# Substitutions in a nanobody designed against TusD

The target is the sulfurtransferase TusD from Pseudidiomarina aestuarii: MAALVLALHQSLDEGVPLQQSSLLAYHYAQAALLSGHQILQVFFYQDAVQLARCDLHDPLLKTTQQLWQQLAQQHDFDLVYCATIAEREFGLQREDIAVGFIGAGVTEFAQAAARANRVLQF

The binder starts as this 121-residue nanobody: QVQLQESGGGLVQAGGSLRLSCAASGRTFSIILMGWFRQAPGTEREFVAAIERDDGSTYYADSVKGRFTISIDKAKNTVYLQMNSLKPEDTAVYYCAALTDDRARGLKFYWGQGTQVTVSS

A model of the two together, with the target as the first chain:
């Protein structure tokens, strides 16, 4: 059993790149959990913070967000978005964020990463 | 790549003070966070304090709030940990850490070699 942190920080120019990288990360997370590994945190950084929006209209992005929310609830791990990046780069406030996502910063990521066996980046 | 060099550890009596320093060298412009973790024998490495490089925001573990102060000299890429009112429970190896962010490598942690702090009663 390994303790894992997943960091999503793929630059988002359009919705397609974020959808692809996040879905890849989701499938990795699902496979890791099935293999008996533990996920301590999934950290949404840089452009990936936009996956935490409550107002996603792209059906594929919205489905991907729901998959993350369901997986995190089922396996009791945190979905953390970088609140500083969300506010500064995308103008997102807490009310713009979907239920199930926790606003924090790089320090919360650093604390989880220090306890992890591996940090995977997407 | 980033290299971290720690100094300032030692033996001190309970109630005393110590100041740790950590100088970063190498690709220091990619550093976004510097901080301190500690580890006592038989325990997991524990967060102590961190400071964000750009805006100077500070973070402390509950066990050290009000006693420890983290600061940074950005020109020297050096972080300091002022430890006051030391307790025997603060005895540990203290590790400097830096978190970098760049496009080629993403988020990456770097660790110092550690410096021993021993607080005697």
């Amino acid at each position: 059993m390994a303790a894992l942190v997943l960091a999503l920080h793929q630059s988002l120019d359009e919705g397609v790149p974020l959808q692809q990288s996040s879905l890849l990360a989701y499938h990795y997370a699902q496979a890791a959990l099935l293999s008996g590994h533990q996920i301590l945190q999934v950290f949404f950084y840089q452009d990936a913070v936009q996956l935490a929006r409550c107002d996603l209209h792209d059906p594929l992005l919205k489905t991907t967000q729901q998959l993350w929310q369901q997986l995190a609830q089922q396996h009791d791990f945190d979905l953390v978005y970088c609140a500083t990046i969300a506010e500064r780069e995308f103008g997102l406030q807490r009310e713009d964020i979907a239920v199930g996502f926790i606003g924090a910063g790089v320090t919360e990521f650093a604390q989880a990463a220090a306890r992890a066996n591996r940090v995977l980046q997407f | 790549q980033v290299q971290l060099q720690e100094s300032g550890g030692g033996l001190v009596q309970a109630g005393g003070s110590l100041r740790l320093s950590c100088a970063a060298s190498g690709r220091t412009f990619s550093i976004i966070l510097m901080g301190w973790f500690r580890q006592a024998p038989g325990t997991e490495r524990e967060f102590v304090a961190a400071i964000e490089r750009d805006d100077g925001s500070t973070y402390y573990a509950d066990s050290v709030k009000g006693r420890f102060t983290i600061s940074i000299d950005k020109a020297k890429n050096t972080v300091y940990l002022q430890m006051n009112s030391l307790k025997p429970e603060d005895t540990a190896v203290y590790y400097c850490a830096a978190l970098t962010d760049d496009r080629a490598r993403g988020l990456k942690f770097y660790w110092g070699q550690g410096t021993q702090v021993t607080v005697s009663s």

The site on TusD has two adjoining parts. A helical face, from Val106 to Ala114, meets binder residues Ile32, Leu33, Phe37, Phe47, Tyr59, Leu99, Phe109 and Trp111. Beside it, the target's strand residues Phe43, Tyr45 and Gln121 and loop residue Gln46 meet the binder's CDR3 through Asp101 and Leu107. Numbering is sequential along each chain and follows no antibody scheme.

All structures and outcomes here come from computation, not experiment. Each candidate is compared with the baseline, the best design up to that point.

## Leu33Tyr

Leu33Tyr, in CDR1, is predicted to be severely damaging. The leucine rests on target Val106, while the tyrosine also reaches Thr107 and Ala110. Touching more of the helix does not help, perhaps because the rigid ring keeps the surrounding residues from settling against it.

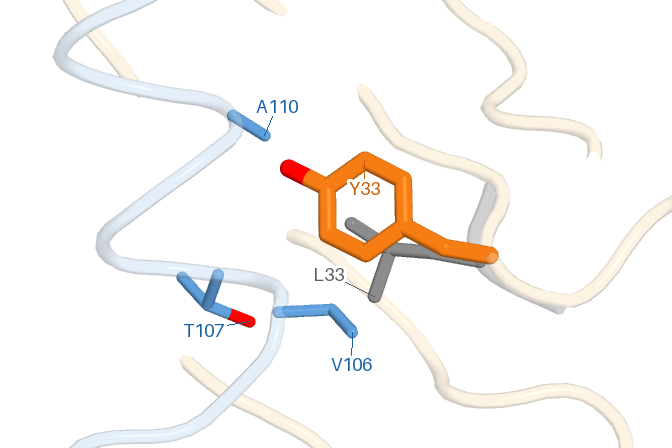
Leu33Tyr by target Val106, Thr107 and Ala110, with the old side chain gray, the new one orange and target residues blue. Dashes in these pictures mark polar contacts in a single prediction; the text follows the consensus of the predictions, so the two can differ.

## Asp101Asn

In CDR3, Asp101Asn is predicted to be damaging. The aspartate hydrogen-bonds to target Tyr45 and Gln46 and lies against Tyr45. The neutral amide keeps the packing but loses both bonds, which probably outweighs a new contact between binder Leu107 and target His9.

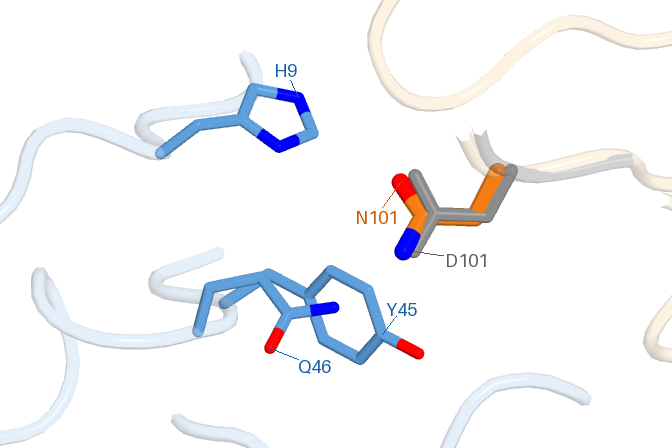
Asp101Asn with target His9, Tyr45 and Gln46.

## Leu33Asn

A heavy loss is predicted for Leu33Asn. The leucine's contact with target Val106 gives way to a complex that cannot be modelled reliably. Asparagine is close to leucine in size, but its polar amide is likely a poor partner for valine's methyl groups.

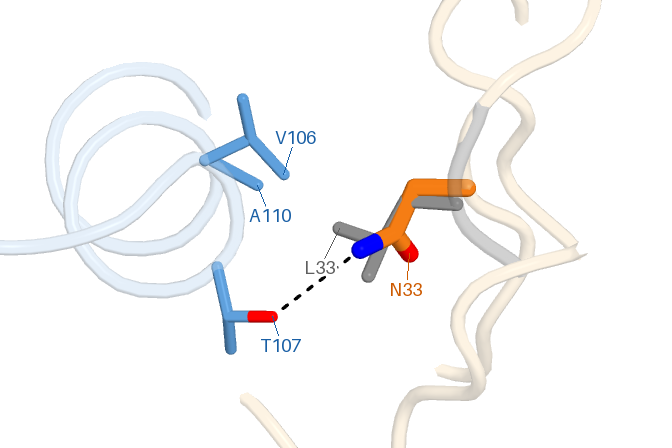
Leu33Asn near target Val106, Thr107 and Ala110.

## Phe109Arg

The CDR3 substitution Phe109Arg is predicted to be highly damaging. The binder's ring covers target Ala110 and Ala113, and with arginine no dependable binding mode emerges. Alanine side chains offer nothing to compensate a buried charge, a plausible cause.

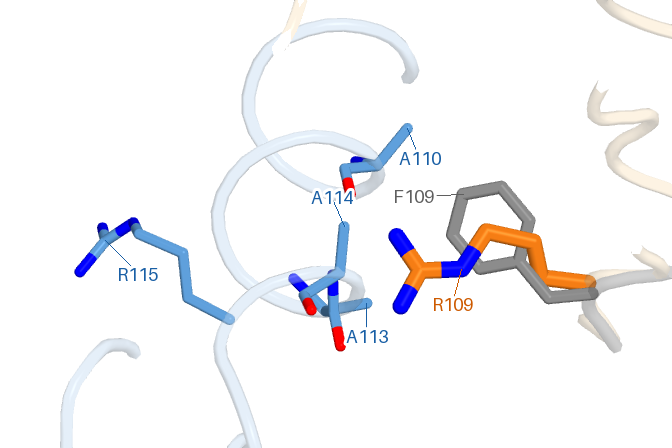
Phe109Arg, overlaid on the earlier pose, with target Ala110, Ala113, Ala114 and Arg115.

## Leu99Arg

Leu99Arg, also in CDR3, does severe damage in the prediction. The leucine sits against the target's Phe109, whereas the arginine candidate has no convincing placement. A long, charged side chain presumably cannot fit this nonpolar spot.

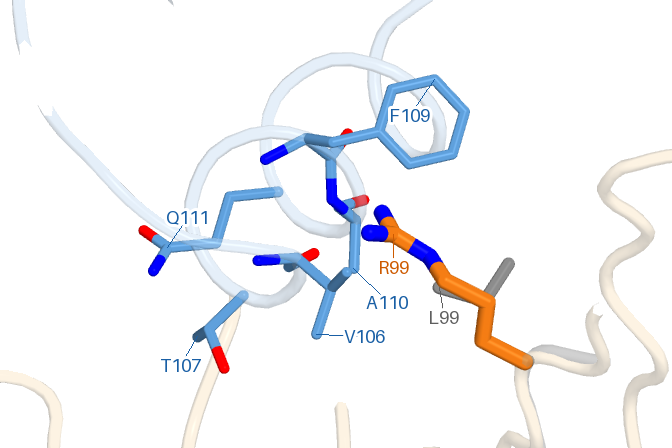
Leu99Arg, overlaid on the earlier pose, with target Val106, Thr107, Phe109, Ala110 and Gln111.

## Leu99Met

Leu99Met is predicted to be damaging. Methionine retains the contact with target Phe109 and adds Val106, so the contacts alone do not explain the decline. Leucine's branched, less flexible shape may simply fit better.

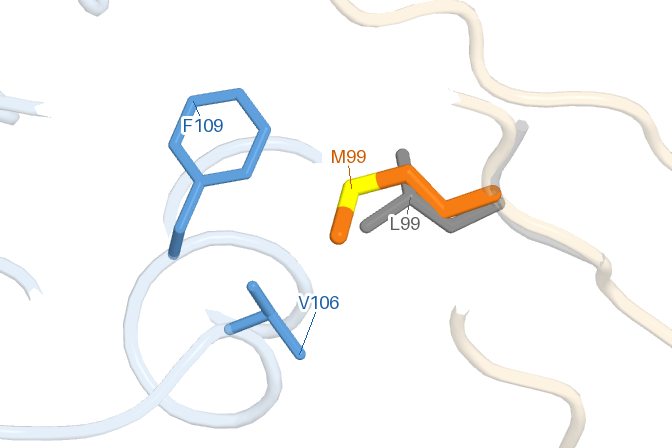
Leu99Met with target Val106 and Phe109.

## Glu52Asp

The prediction for Glu52Asp, in CDR2, is a damaging one. Glutamate only grazes target Val106, and aspartate, a methylene shorter, makes no consistent contact with TusD. The charge is unchanged, so reach may matter even at this marginal position.

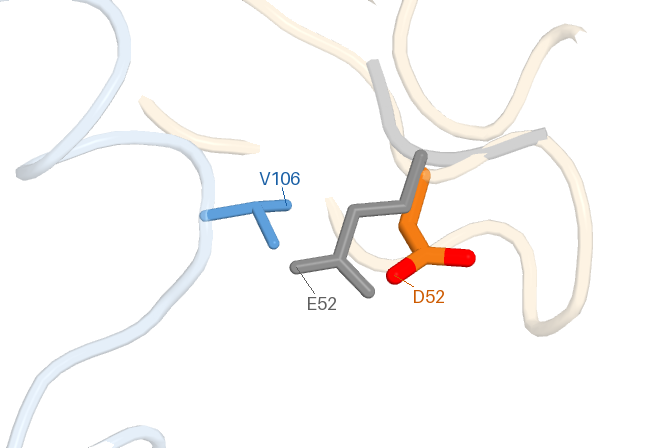
Glu52Asp beside target Val106.

## Asp101Ile

Asp101Ile is predicted to be strongly damaging, and the binder's position becomes uncertain. Isoleucine cannot make the aspartate's hydrogen bonds to target Tyr45 and Gln46. Its branch next to the backbone may also strain the loop, which could explain why it fares worse than asparagine.

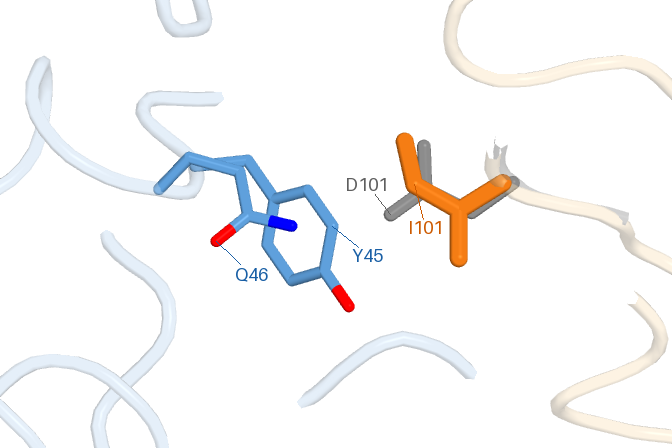
Asp101Ile with target Tyr45 and Gln46.

## Leu107Val

Major damage is predicted for Leu107Val. The leucine nestles among target Phe43, Tyr45 and Phe109, while its backbone hydrogen-bonds to Gln121. Valine yields no trustworthy complex, probably because it is too short to fill this aromatic pocket.

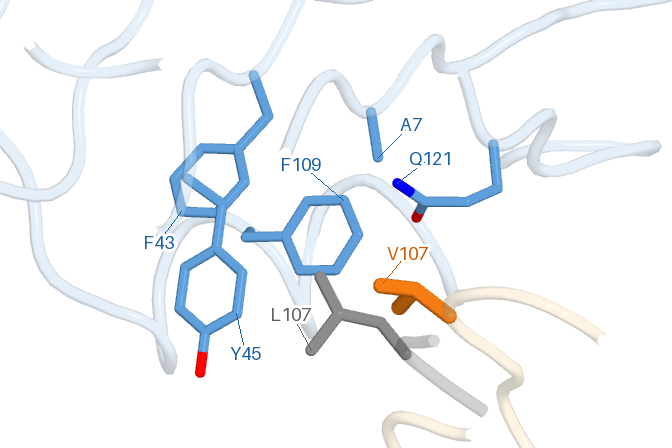
Leu107Val with target Ala7, Phe43, Tyr45, Phe109 and Gln121.

## Leu33Thr

Leu33Thr is predicted to be very damaging. Threonine is shorter and more polar than the leucine that meets target Val106, and the modelled complex is unreliable. Taken with tyrosine and asparagine, this suggests a need for a medium-sized, fully nonpolar side chain. The starting design remains the baseline.

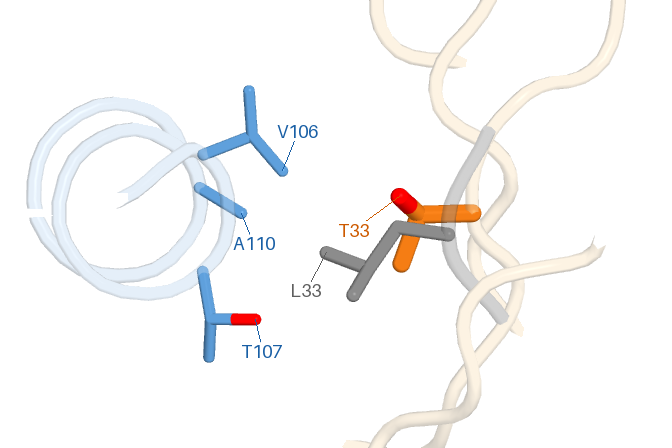
Leu33Thr near target Val106, Thr107 and Ala110.

## Leu107Phe

Leu107Phe is predicted to be advantageous. The ring keeps leucine's contacts with target Phe43, Tyr45 and Phe109, along with the backbone bond to Gln121, and now also presses against Ala7, His9 and Gln121. Elsewhere, binder Glu52 settles onto target Val106. Phenylalanine appears to fill space that leucine left empty, and this candidate becomes the baseline.

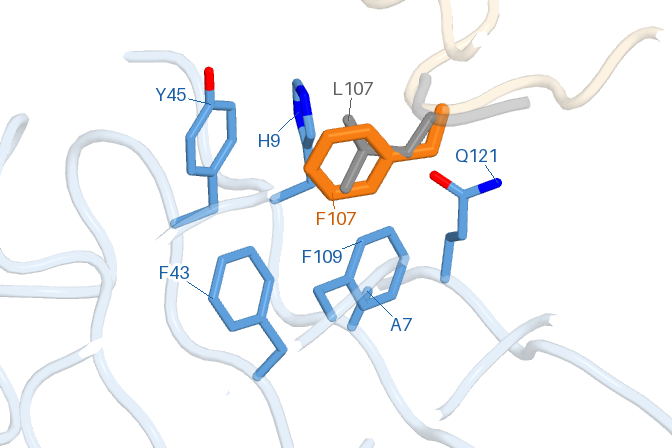
Leu107Phe with target Ala7, His9, Phe43, Tyr45, Phe109 and Gln121.

## Ile32Glu

In CDR1, Ile32Glu is predicted to be badly damaging. The isoleucine shares target Val106 with binder Leu33, and the glutamate candidate finds no well-defined placement. The likely cost is that of pulling a carboxylate out of water onto a hydrophobic surface.

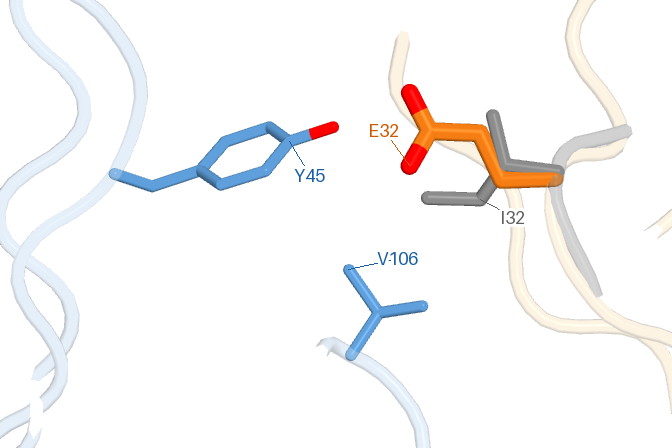
Ile32Glu, overlaid on the earlier pose, with target Tyr45 and Val106.

## Phe107Tyr

Phe107Tyr brings a steep predicted decline. The phenylalanine is enclosed by target Ala7, His9, Phe43, Tyr45, Phe109 and Gln121, and a single added hydroxyl leaves the binding mode unresolved. The pocket may lack room for it, or a suitably placed hydrogen-bond partner.

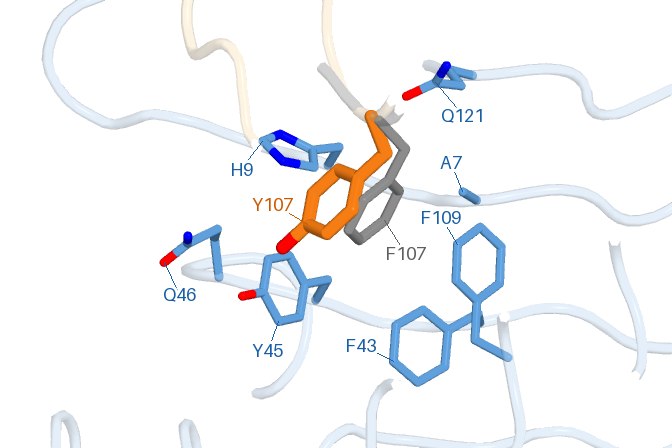
Phe107Tyr, overlaid on the earlier pose, with target Ala7, His9, Phe43, Tyr45, Gln46, Phe109 and Gln121.

## Phe107Trp

Phe107Trp is predicted to be severely damaging. No credible arrangement replaces phenylalanine's fit in the pocket, and the larger indole probably overfills it. The series implies a narrow window: valine is too small, leucine serviceable, phenylalanine best, and tyrosine and tryptophan too large or too polar.

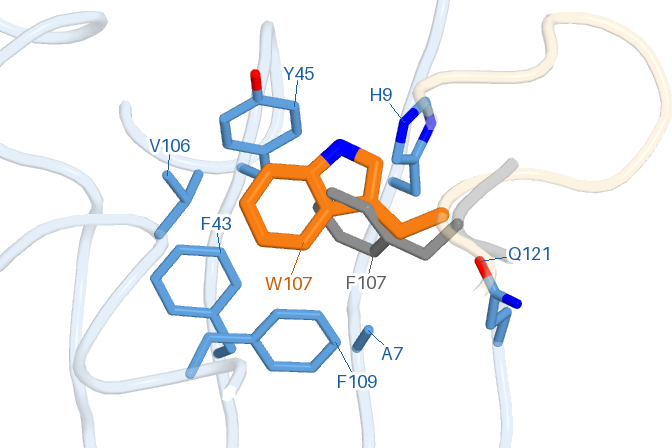
Phe107Trp, overlaid on the earlier pose, with target Ala7, His9, Phe43, Tyr45, Val106, Phe109 and Gln121.

## Phe109Leu

The prediction for Phe109Leu is advantageous. In the baseline, the binder's ring touches target Phe109, Ala110 and Ala113, whereas leucine lies further along the helix, on Ala113 and Ala114. Binder Arg103 gains a salt bridge to target Glu14, and binder Phe107 loses its packing against Gln121.

The smaller side chain may let CDR3 seat more comfortably, though the local fit and the new salt bridge cannot be weighed separately. The baseline now carries Leu107Phe + Phe109Leu.

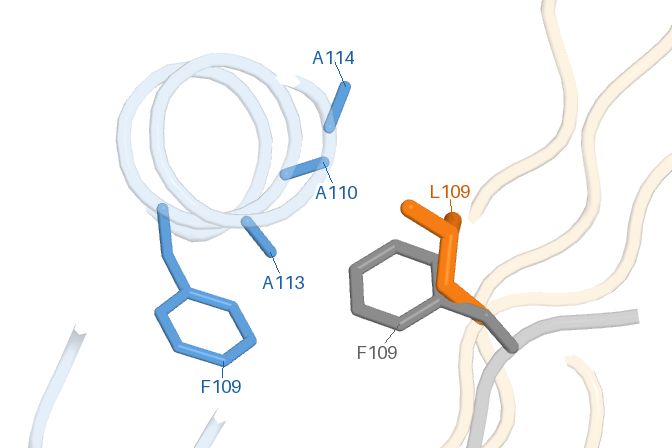
Phe109Leu with target Phe109, Ala110, Ala113 and Ala114.

## Asp101Leu

Asp101Leu is predicted to be tolerated, with essentially no change, and the baseline keeps its aspartate. By now that aspartate hydrogen-bonds to and rests against target His9, instead of Tyr45 and Gln46. Leucine trades this for packing on Tyr45.

A hydrogen bond here thus seems dispensable in this background. Asparagine and isoleucine were tried in the starting design, so the contrast could reflect either side-chain shape or the altered loop.

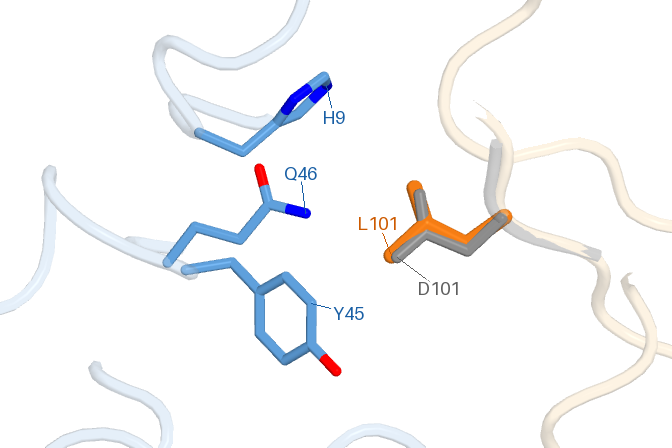
Asp101Leu with target His9, Tyr45 and Gln46.

## Leu109Trp

Leu109Trp is predicted to be highly damaging. Leucine fits against target Ala113 and Ala114, but the tryptophan candidate cannot be placed with confidence. Since leucine also outperforms phenylalanine, space against this helix is probably limited.

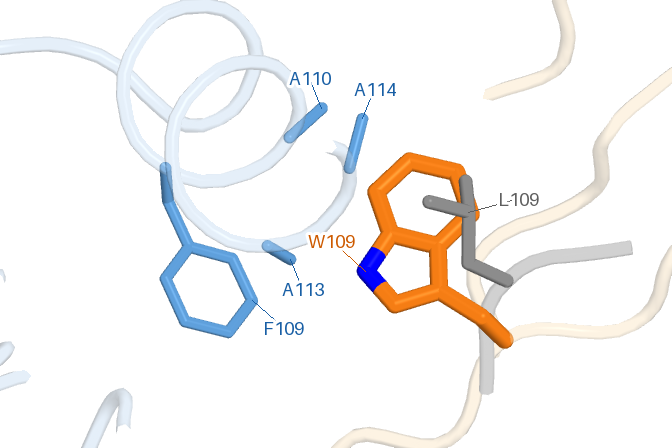
Leu109Trp with target Phe109, Ala110, Ala113 and Ala114.

## The resulting design

The best design overall is Leu107Phe + Phe109Leu: QVQLQESGGGLVQAGGSLRLSCAASGRTFSIILMGWFRQAPGTEREFVAAIERDDGSTYYADSVKGRFTISIDKAKNTVYLQMNSLKPEDTAVYYCAALTDDRARGFKLYWGQGTQVTVSS

It is predicted to be far better than the start, with a confidently modelled interface. Its model also shows a salt bridge from binder Asp55 to target Arg88, and binder Leu33 reaching target Thr107.

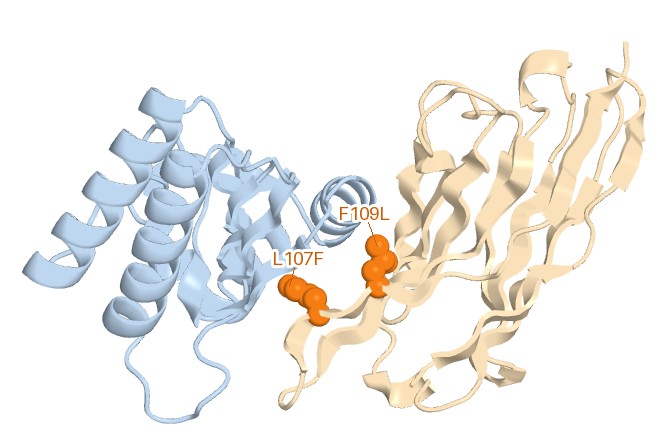
The whole final complex, with TusD pale blue, the nanobody pale orange and the side chains that differ from the start as orange spheres.

## What TusD wants from a binder

The predictions favor closely sized hydrophobic side chains. Binder position 107 does best with phenylalanine in the pocket lined by target Ala7, His9, Phe43, Tyr45 and Phe109, with its backbone bonded to Gln121. Along the helix, they favor the binder's Ile32 and Leu33 on target Val106, Leu99 on target Phe109, and Leu109 on target Ala113 and Ala114. Binder Phe37, Phe47, Tyr59 and Trp111 complete that face but were never varied.

Among the polar positions, glutamate is preferred to aspartate at binder 52, and binder 101 accepts aspartate or, in the final background, leucine. The salt bridges to target Glu14 and Arg88 look useful, although no substitution tests them directly.

The predictions argue against charge at binder positions 32, 99 and 109, polar groups at 33 and 107, isoleucine or asparagine at 101, valine at 107, and tryptophan at 107 or 109. Extra contacts alone, as with Tyr33 and Met99, do not make a better predicted binder.